Mutating a minibinder against a Tetrasphaera acetyltransferase

The binder covers a mostly helical surface, bordered by loops, on a putative acetyltransferase from Tetrasphaera. It is an 87-residue minibinder that faces this surface with three strands and a helix. All effects on binding described here, like the structures behind them, come from a structure prediction model and not from experiment.

Target sequence: MVIRRATSRDLAPLLALRALMFTAMGASTEAVSANAWQANARRWLQVNLGNERVNITIAEVNGSAVACAIGEVVERPPSPGNPDGLVGMLGNVATFPEYRMTGLGQACVDAVMAWFREETAVTSVELFATAEGRRRYAAHGFADHPVAHLRVAIPRGDA

Starting binder sequence: NEEDKTRSFLYKEEKEKDGEIKHIVMWAEVDLEKVSDEEYEKIKEYLKEKAKELFENLDNEEYDLDGAIKELIKELEEKGVKVYVVR

Co-folded model of the target and the binder:
């Protein structure tokens, strides 16, 4: 088992891991298998393999990526509590079913969190967690933010 | 338990050609209440063959790849198998 930064040879399993994440959130087999979002996601992954503000970490078993996590450094307007305006975003945490309960997903998260702490200037890290995932993040000090998160859908005139 | 009632596997076809990596990743979740161990092995071999067919036609403009994937998903759903395809 190896925890390492992704390279272009990991694009296929990375895309599959991202797709798997959406199946866990209830997306249909047809929606997950649709080309349009997959092509855009592949391009995003390829572009960001060399992006210094993005950390794509995988767990490798027998030469194949089986778990991942992604960290991003995002620029926000500076504030008194965040004078540099840099925020870490943690996401894309997924593990293939055969490797669940082995700690590989957590190992990827741990590596990304170490990267945030040691190699970036962020002063906070944010994520969106499912209720089931909350325990994974508590060990890193994640807690509910006191300010509510609100969202609204913006329908696109697609058809 | 739900883990005892489902079984999954993943299959990948990948090849580098002209400096580009082409791939198909397919995985399936199989309902063990509907599918015996013998049927499971046959489904795995069938899906491996289908993944190879899809892979061989990735660049074939005359092949309806999206349609083939939709047909495969529908076919396997009737047998208690959820199939996901990534390209």
């Amino acid at each position: 088992m190896v925890i390492r930064r992704a390279t272009s040879r990991d694009l296929a399993p990375l895309l599959a891991l991202r797709a798997l994440m959406f199946t866990a959130m209830g997306a249909s087999t047809e929606a997950v298998s649709a080309n349009a979002w997959q092509a855009n996601a592949r391009r995003w992954l390829q572009v960001n393999l060399g992006n210094e503000r993005v950390n794509i970490t995988i767990a490798e078993v027998n030469g194949s990526a089986v778990a991942c996590a992604i960290g991003e450094v995002v620029e926000r307007p500076p504030s008194p509590g965040n004078p540099d305006g840099l925020v870490g975003m943690l996401g894309n945490v997924a593990t293939f079913p055969e490797y669940r309960m082995t700690g590989l997903g957590q190992a990827c998260v741990d590596a990304v969190m170490a990267w945030f702490r040691e190699e970036t200037a962020v002063t906070s890290v944010e994520l969106f967690a499912t209720a089931e995932g909350r325990r994974r993040y508590a060990a890193h000090g994640f807690a509910d933010h006191p300010v509510a998160h609100l969202r609204v859908a913006i329908p696109r005139g697609d058809a | 338990n739900e883990e005892d009632k489902t079984r999954s596997f993943l299959y990948k076809e990948e090849k580098e050609k002209d400096g580009e990596i082409k791939h198909i990743v397919m995985w399936a979740e199989v309902d063990l209440e509907k599918v015996s161990d013998e049927e499971y092995e046959k489904i795995k071999e069938y899906l491996k063959e289908k993944a190879k067919e899809l892979f061989e036609n990735l660049d074939n403009e005359e092949y309806d790849l999206d349609g083939a994937i939709k047909e495969l998903i529908k076919e396997l759903e009737e047998k208690g198998v959820k199939v996901y395809v990534v390209r």

Each round makes one mutation in the parent, meaning the best design up to that point.

Round 1. Q: What does W27M, on the binder's second strand, do? A: The modelled interface improves, and the mutant becomes the parent. Tryptophan rests against target L20, while the slimmer, more flexible methionine reaches both A16 and L20, perhaps fitting this nonpolar helix face more easily. Elsewhere, binder S8 gains contact with target P97, and binder V25 leaves target A12.

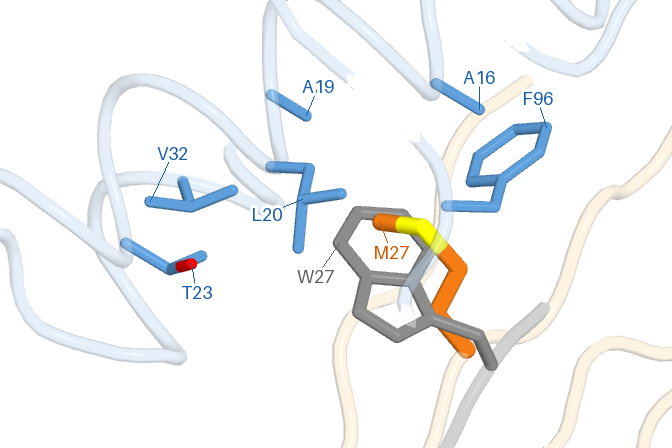
W27M, with the old side chain in gray, the new one in orange, and target residues including A16, L20 and F96 in blue. Only one of the repeated predictions is pictured each time, with dashes for its possible hydrogen bonds; only those that persist from model to model count as bonds in the text.

Round 2. Q: How does V86Y, on the third strand, fare? A: It ranks far worse and is discarded. Valine nestles against target L15, A16 and Q38, whereas the tyrosine mutant cannot be placed on the target with confidence. The ring is probably too large for this space, though there is no reliable structure to show it.

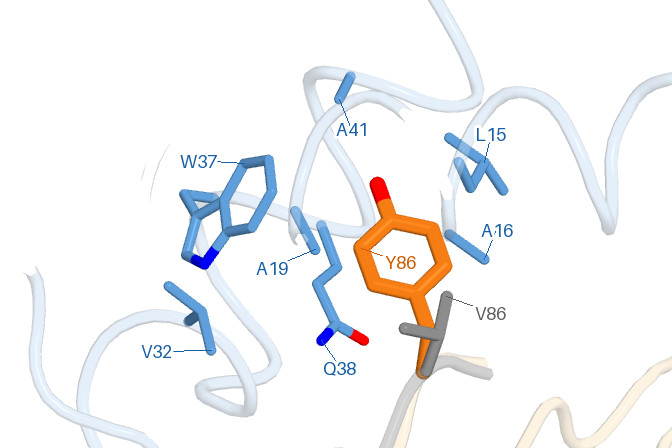
V86Y among target residues including L15, A16, W37 and Q38.

Round 3. Q: What follows from R87N, at the binder's C-terminus? A: The modelled interaction gets weaker, so arginine stays. Both residues use their backbone to hydrogen-bond with target Q38 and R42. Arginine also hydrogen-bonds to the backbone of target S33 and lies against N35, contacts that the shorter asparagine apparently cannot reach.

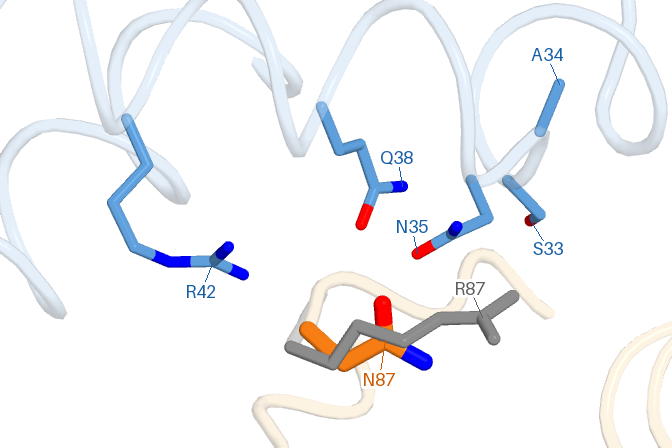
R87N with target S33, A34, N35, Q38 and R42.

Round 4. Q: How does the calculation treat H23R, on the second strand? A: It is disfavored, and the parent stands. Arginine touches target A12 just as histidine does, and binder Y84 even adds contacts with target A19 and L20. The contacts do not explain the decline.

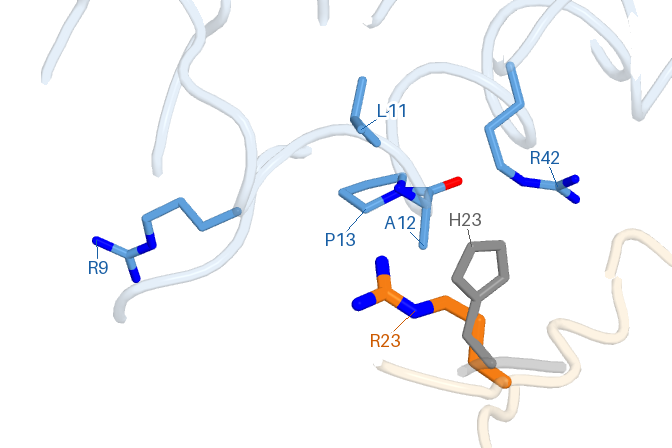
H23R near target R9, L11, A12 and R42.

Round 5. Q: What happens with I73K, on the binder's second helix? A: The mutant is far inferior by the score and is dropped. Isoleucine sits against target T29 and E30, but with lysine the model finds no dependable arrangement of the complex. A charged side chain may be a poor substitute for compact nonpolar packing here, even with a glutamate nearby.

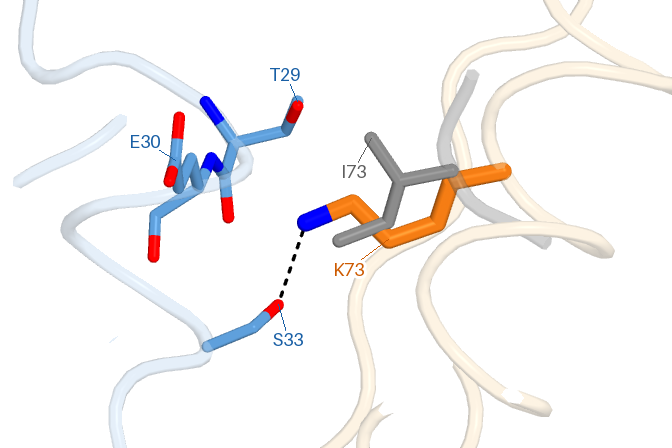
I73K beside target T29, E30 and S33.

Round 6. Q: Where does M27F, on the second strand, rank? A: About level with the parent, which keeps its methionine. Phenylalanine retains target L20, gives up A16 and reaches F96 and P97. Binder V25 shifts from target A16 to A12, and binder K82 loses target T29. Binder Y84 gains contact with target A19 and a hydrogen bond to the backbone of A16. These gains and losses seem to cancel.

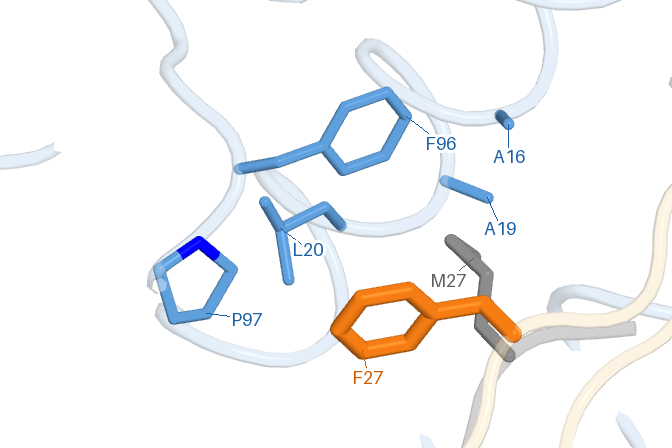
M27F with target A16, L20, F96 and P97.

Round 7. Q: What is the effect of V86M, on the third strand? A: The modelled interface deteriorates, and valine is retained. Methionine keeps the contacts with target L15, A16 and Q38 and adds A19, but neighboring binder R87 loses its hydrogen bond to the backbone of target S33. Together with the tyrosine result, this suggests that the site suits a small side chain and that extra bulk disturbs the end of the strand.

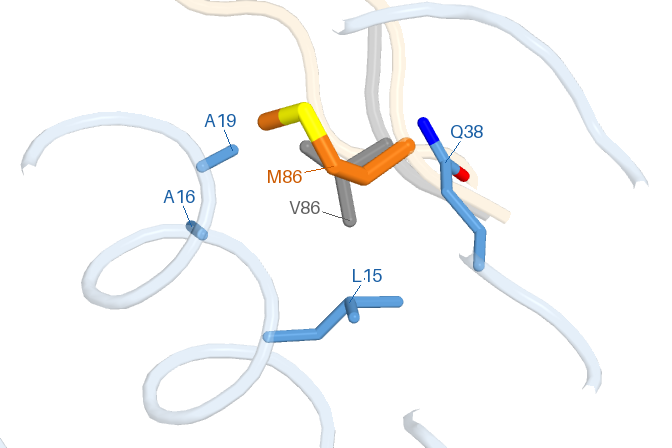
V86M among target L15, A16, A19 and Q38.

Round 8. Q: How does H23F, on the second strand, compare with the parent? A: It is superior by the score and is carried forward alongside W27M. Histidine touches only target A12, while phenylalanine spreads over L11, A12, L15 and R42. A nonpolar ring plausibly suits this largely hydrophobic patch better than histidine or arginine does. Binder V25 also regains target A12 and binder R87 hydrogen-bonds to target N35, though binder M27 loses target L20.

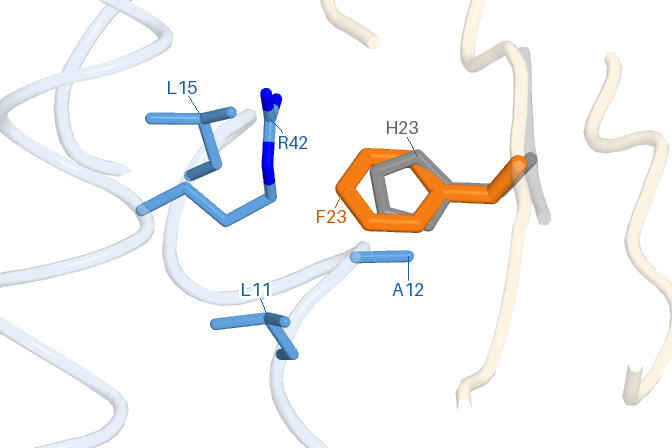
H23F with target L11, A12, L15 and R42.

Round 9. Q: What comes of K12R, on the first strand? A: The modelled interaction is essentially unchanged, and the mutation is not kept. Lysine only grazes target A12. Arginine forms a hydrogen bond to target S64, but binder R87 loses its own to target N35, which may offset any benefit.

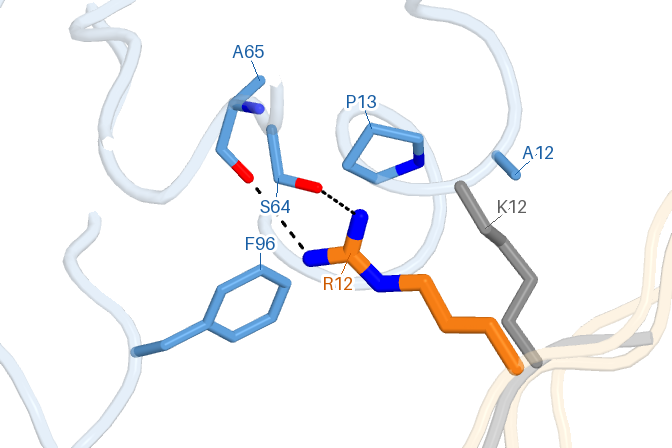
K12R near target A12, P13, S64 and F96.

Round 10. Q: How does the design respond to R87L, at the end of the chain? A: The modelled interaction gets much weaker, so the parent remains. The backbone hydrogen bonds to target Q38 and R42 survive, but leucine loses those to S33 and N35, along with the packing against N35. Binder F23 also parts from target R42. As with asparagine, the likely problem is the loss of arginine's long reach and hydrogen-bonding tip.

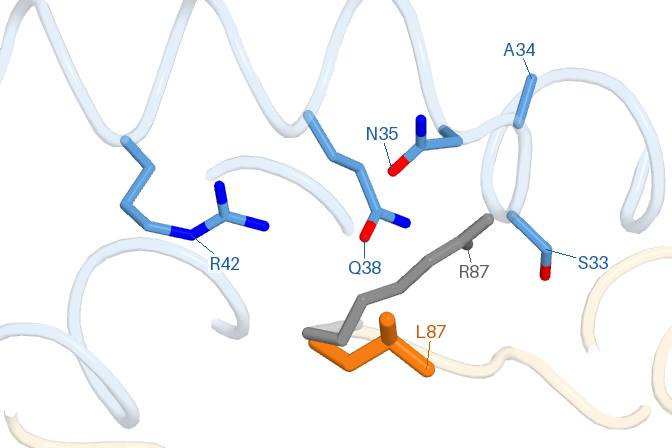
R87L beside target S33, N35, Q38 and R42.

Round 11. Q: What does E3Y, in a loop near the binder's N-terminus, do? A: The calculation shows no real preference, and glutamate stays. Neither residue makes a lasting contact with the target, so even this large change in chemistry presumably has little to act on.

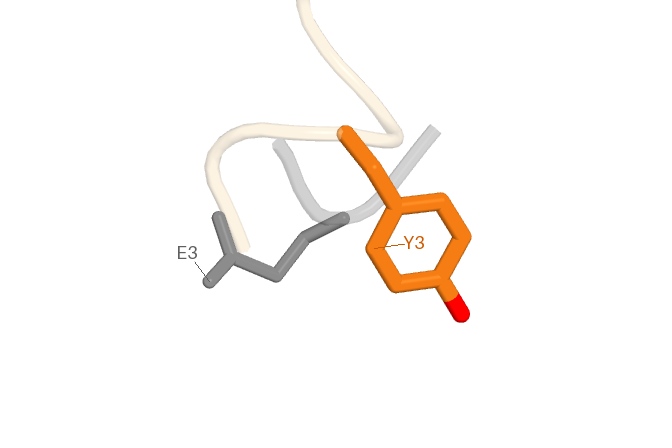
E3Y, with no target residue close enough to be drawn.

Round 12. Q: How does I73Y, on the second helix, turn out? A: It ranks worse and is set aside. Tyrosine trades isoleucine's contact with target T29 for packing and a hydrogen bond with E30. Meanwhile binder R87 loses its hydrogen bond to target N35, and binder E3 comes near the like-charged target E132. The new polar contact does not appear to repay these costs.

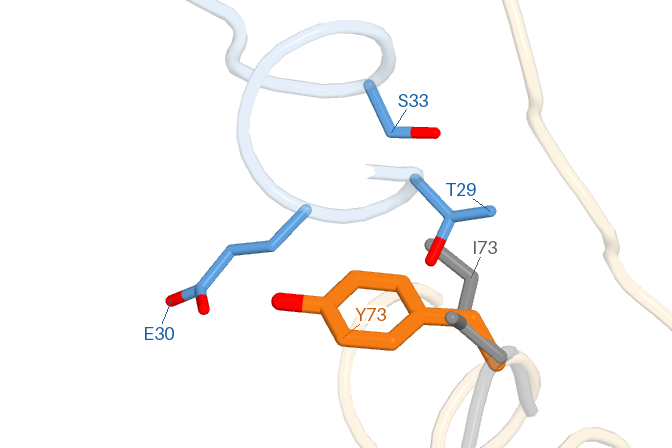
I73Y with target T29, E30 and S33.

Round 13. Q: What results from I69V, also on the second helix? A: The mutant roughly ties with the parent and does not replace it. Both side chains merely brush target S33, so removing one carbon probably matters little. A salt bridge appears between binder K70 and target E30 without a clear benefit.

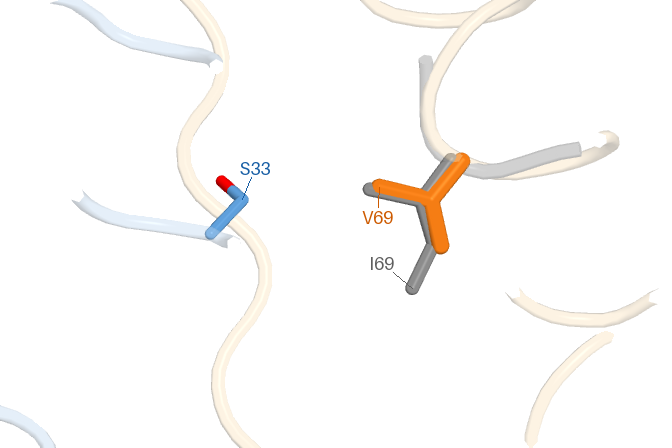
I69V next to target S33.

Round 14. Q: How does L10R, on the first strand, fare? A: It is favored by the calculation and joins W27M and H23F in the parent. Arginine preserves leucine's contact with target F96 and adds a salt bridge to E98. Its long stem and positive tip seem well matched to a loop bearing both an aromatic ring and an acid. Binder M27 also picks up target F96, and binder Y84 picks up target A19.

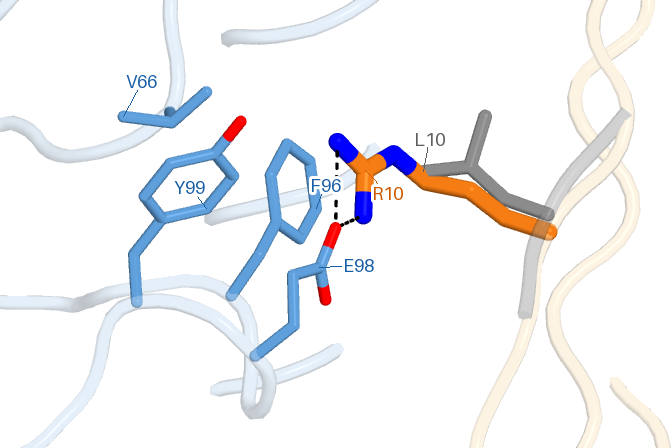
L10R with target V66, F96, E98 and Y99.

Round 15. Q: What is the outcome of K70M, on the second helix? A: The modelled interface holds about steady, and lysine is retained. Methionine lies against target E30, as lysine does, and also reaches S33. However, binder E77 now sits close to target E30, and repulsion between the acids may cancel the added packing.

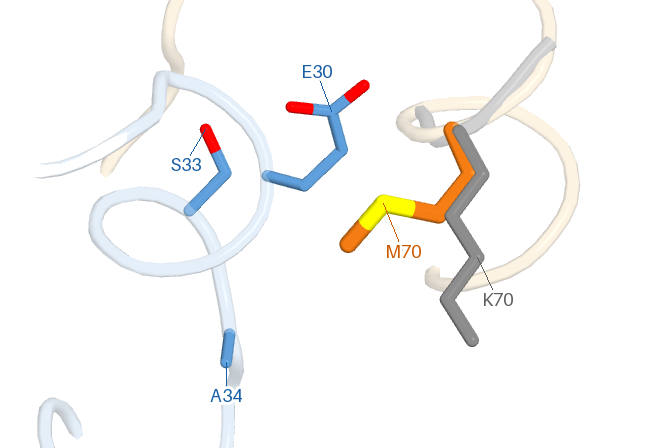
K70M near target E30, S33 and A34.

Round 16. Q: What does the helix mutation I73K do in the present parent? A: It is strongly disfavored by the calculation and is again dropped. Lysine keeps the contact with target T29 and hydrogen-bonds to its backbone. Yet binder M27 loses target F96, and binder Y84 loses target A19 and L20. With the earlier lysine and tyrosine results, this suggests that isoleucine helps seat the wider interface.

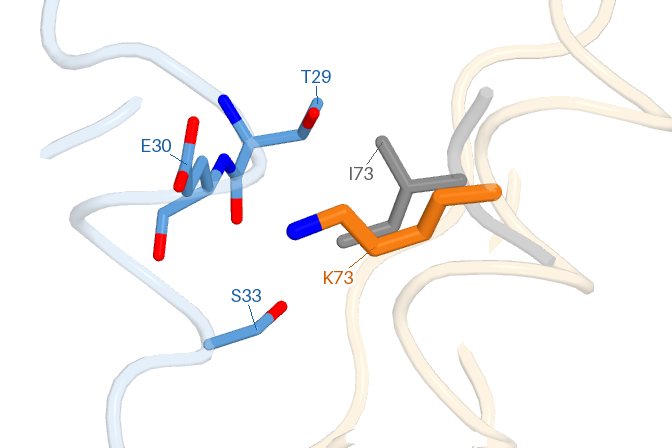
I73K with target T29, E30 and S33.

Round 17. Q: And how does the strand mutation M27F do in this parent? A: It is inferior by the score, so methionine stays. Phenylalanine exchanges methionine's contact with target F96 for L20 and P97. The same mutation is neutral in round 6, where the ring also reaches F96, so the arrival of H23F and L10R may have changed what fits here.

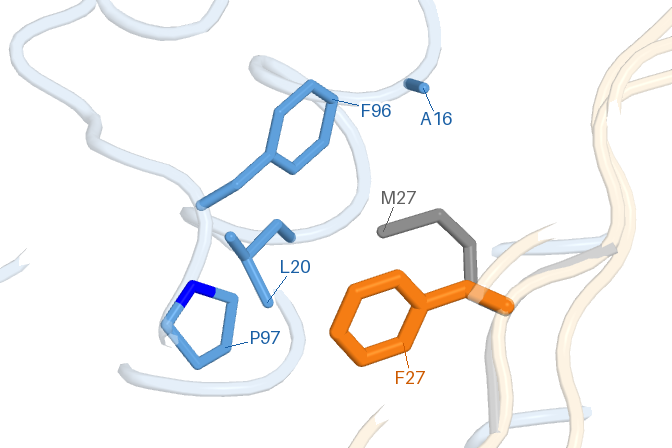
M27F among target A16, L20, F96 and P97.

The best design overall is the one from round 14. It carries L10R, H23F and W27M, ranks far better than the starting binder, and has a confidently predicted interface.

Final binder sequence: NEEDKTRSFRYKEEKEKDGEIKFIVMMAEVDLEKVSDEEYEKIKEYLKEKAKELFENLDNEEYDLDGAIKELIKELEEKGVKVYVVR

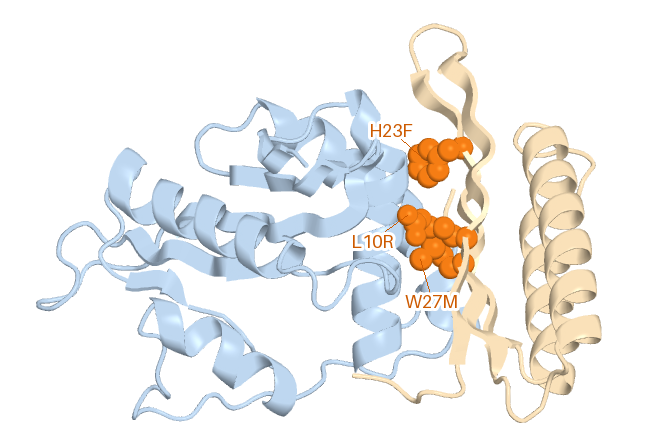
The whole final complex, with the target in pale blue, the binder in pale orange, and the side chains that differ from the start as orange spheres.

Against this target, the predictions favor a nonpolar strand face with arginines at its edges. Binder position 23 does best with phenylalanine, covering target L11, A12, L15 and R42. Position 27 suits flexible methionine, which neither aromatic residue surpasses. Compact, branched side chains are preferred at binder V86, against target L15, A16 and Q38, and at binder I73, against target T29. Arginine at position 10 engages target F96 and E98, while arginine at position 87 reaches target S33 and N35.

The third strand also supplies contacts that no mutation tests directly. Binder Y84 lies across target A19, L20, T23, T29 and V32, and binder V85 makes backbone hydrogen bonds to target S33 and Q38.

The predictions disfavor larger side chains at binder position 86, lysine or tyrosine at 73, arginine at 23, and shorter replacements at 87, while the mutations tried at 3, 12, 69 and 70 make little difference. An extra local contact is no guarantee of a better modelled interface, especially when packing or hydrogen bonds are lost elsewhere.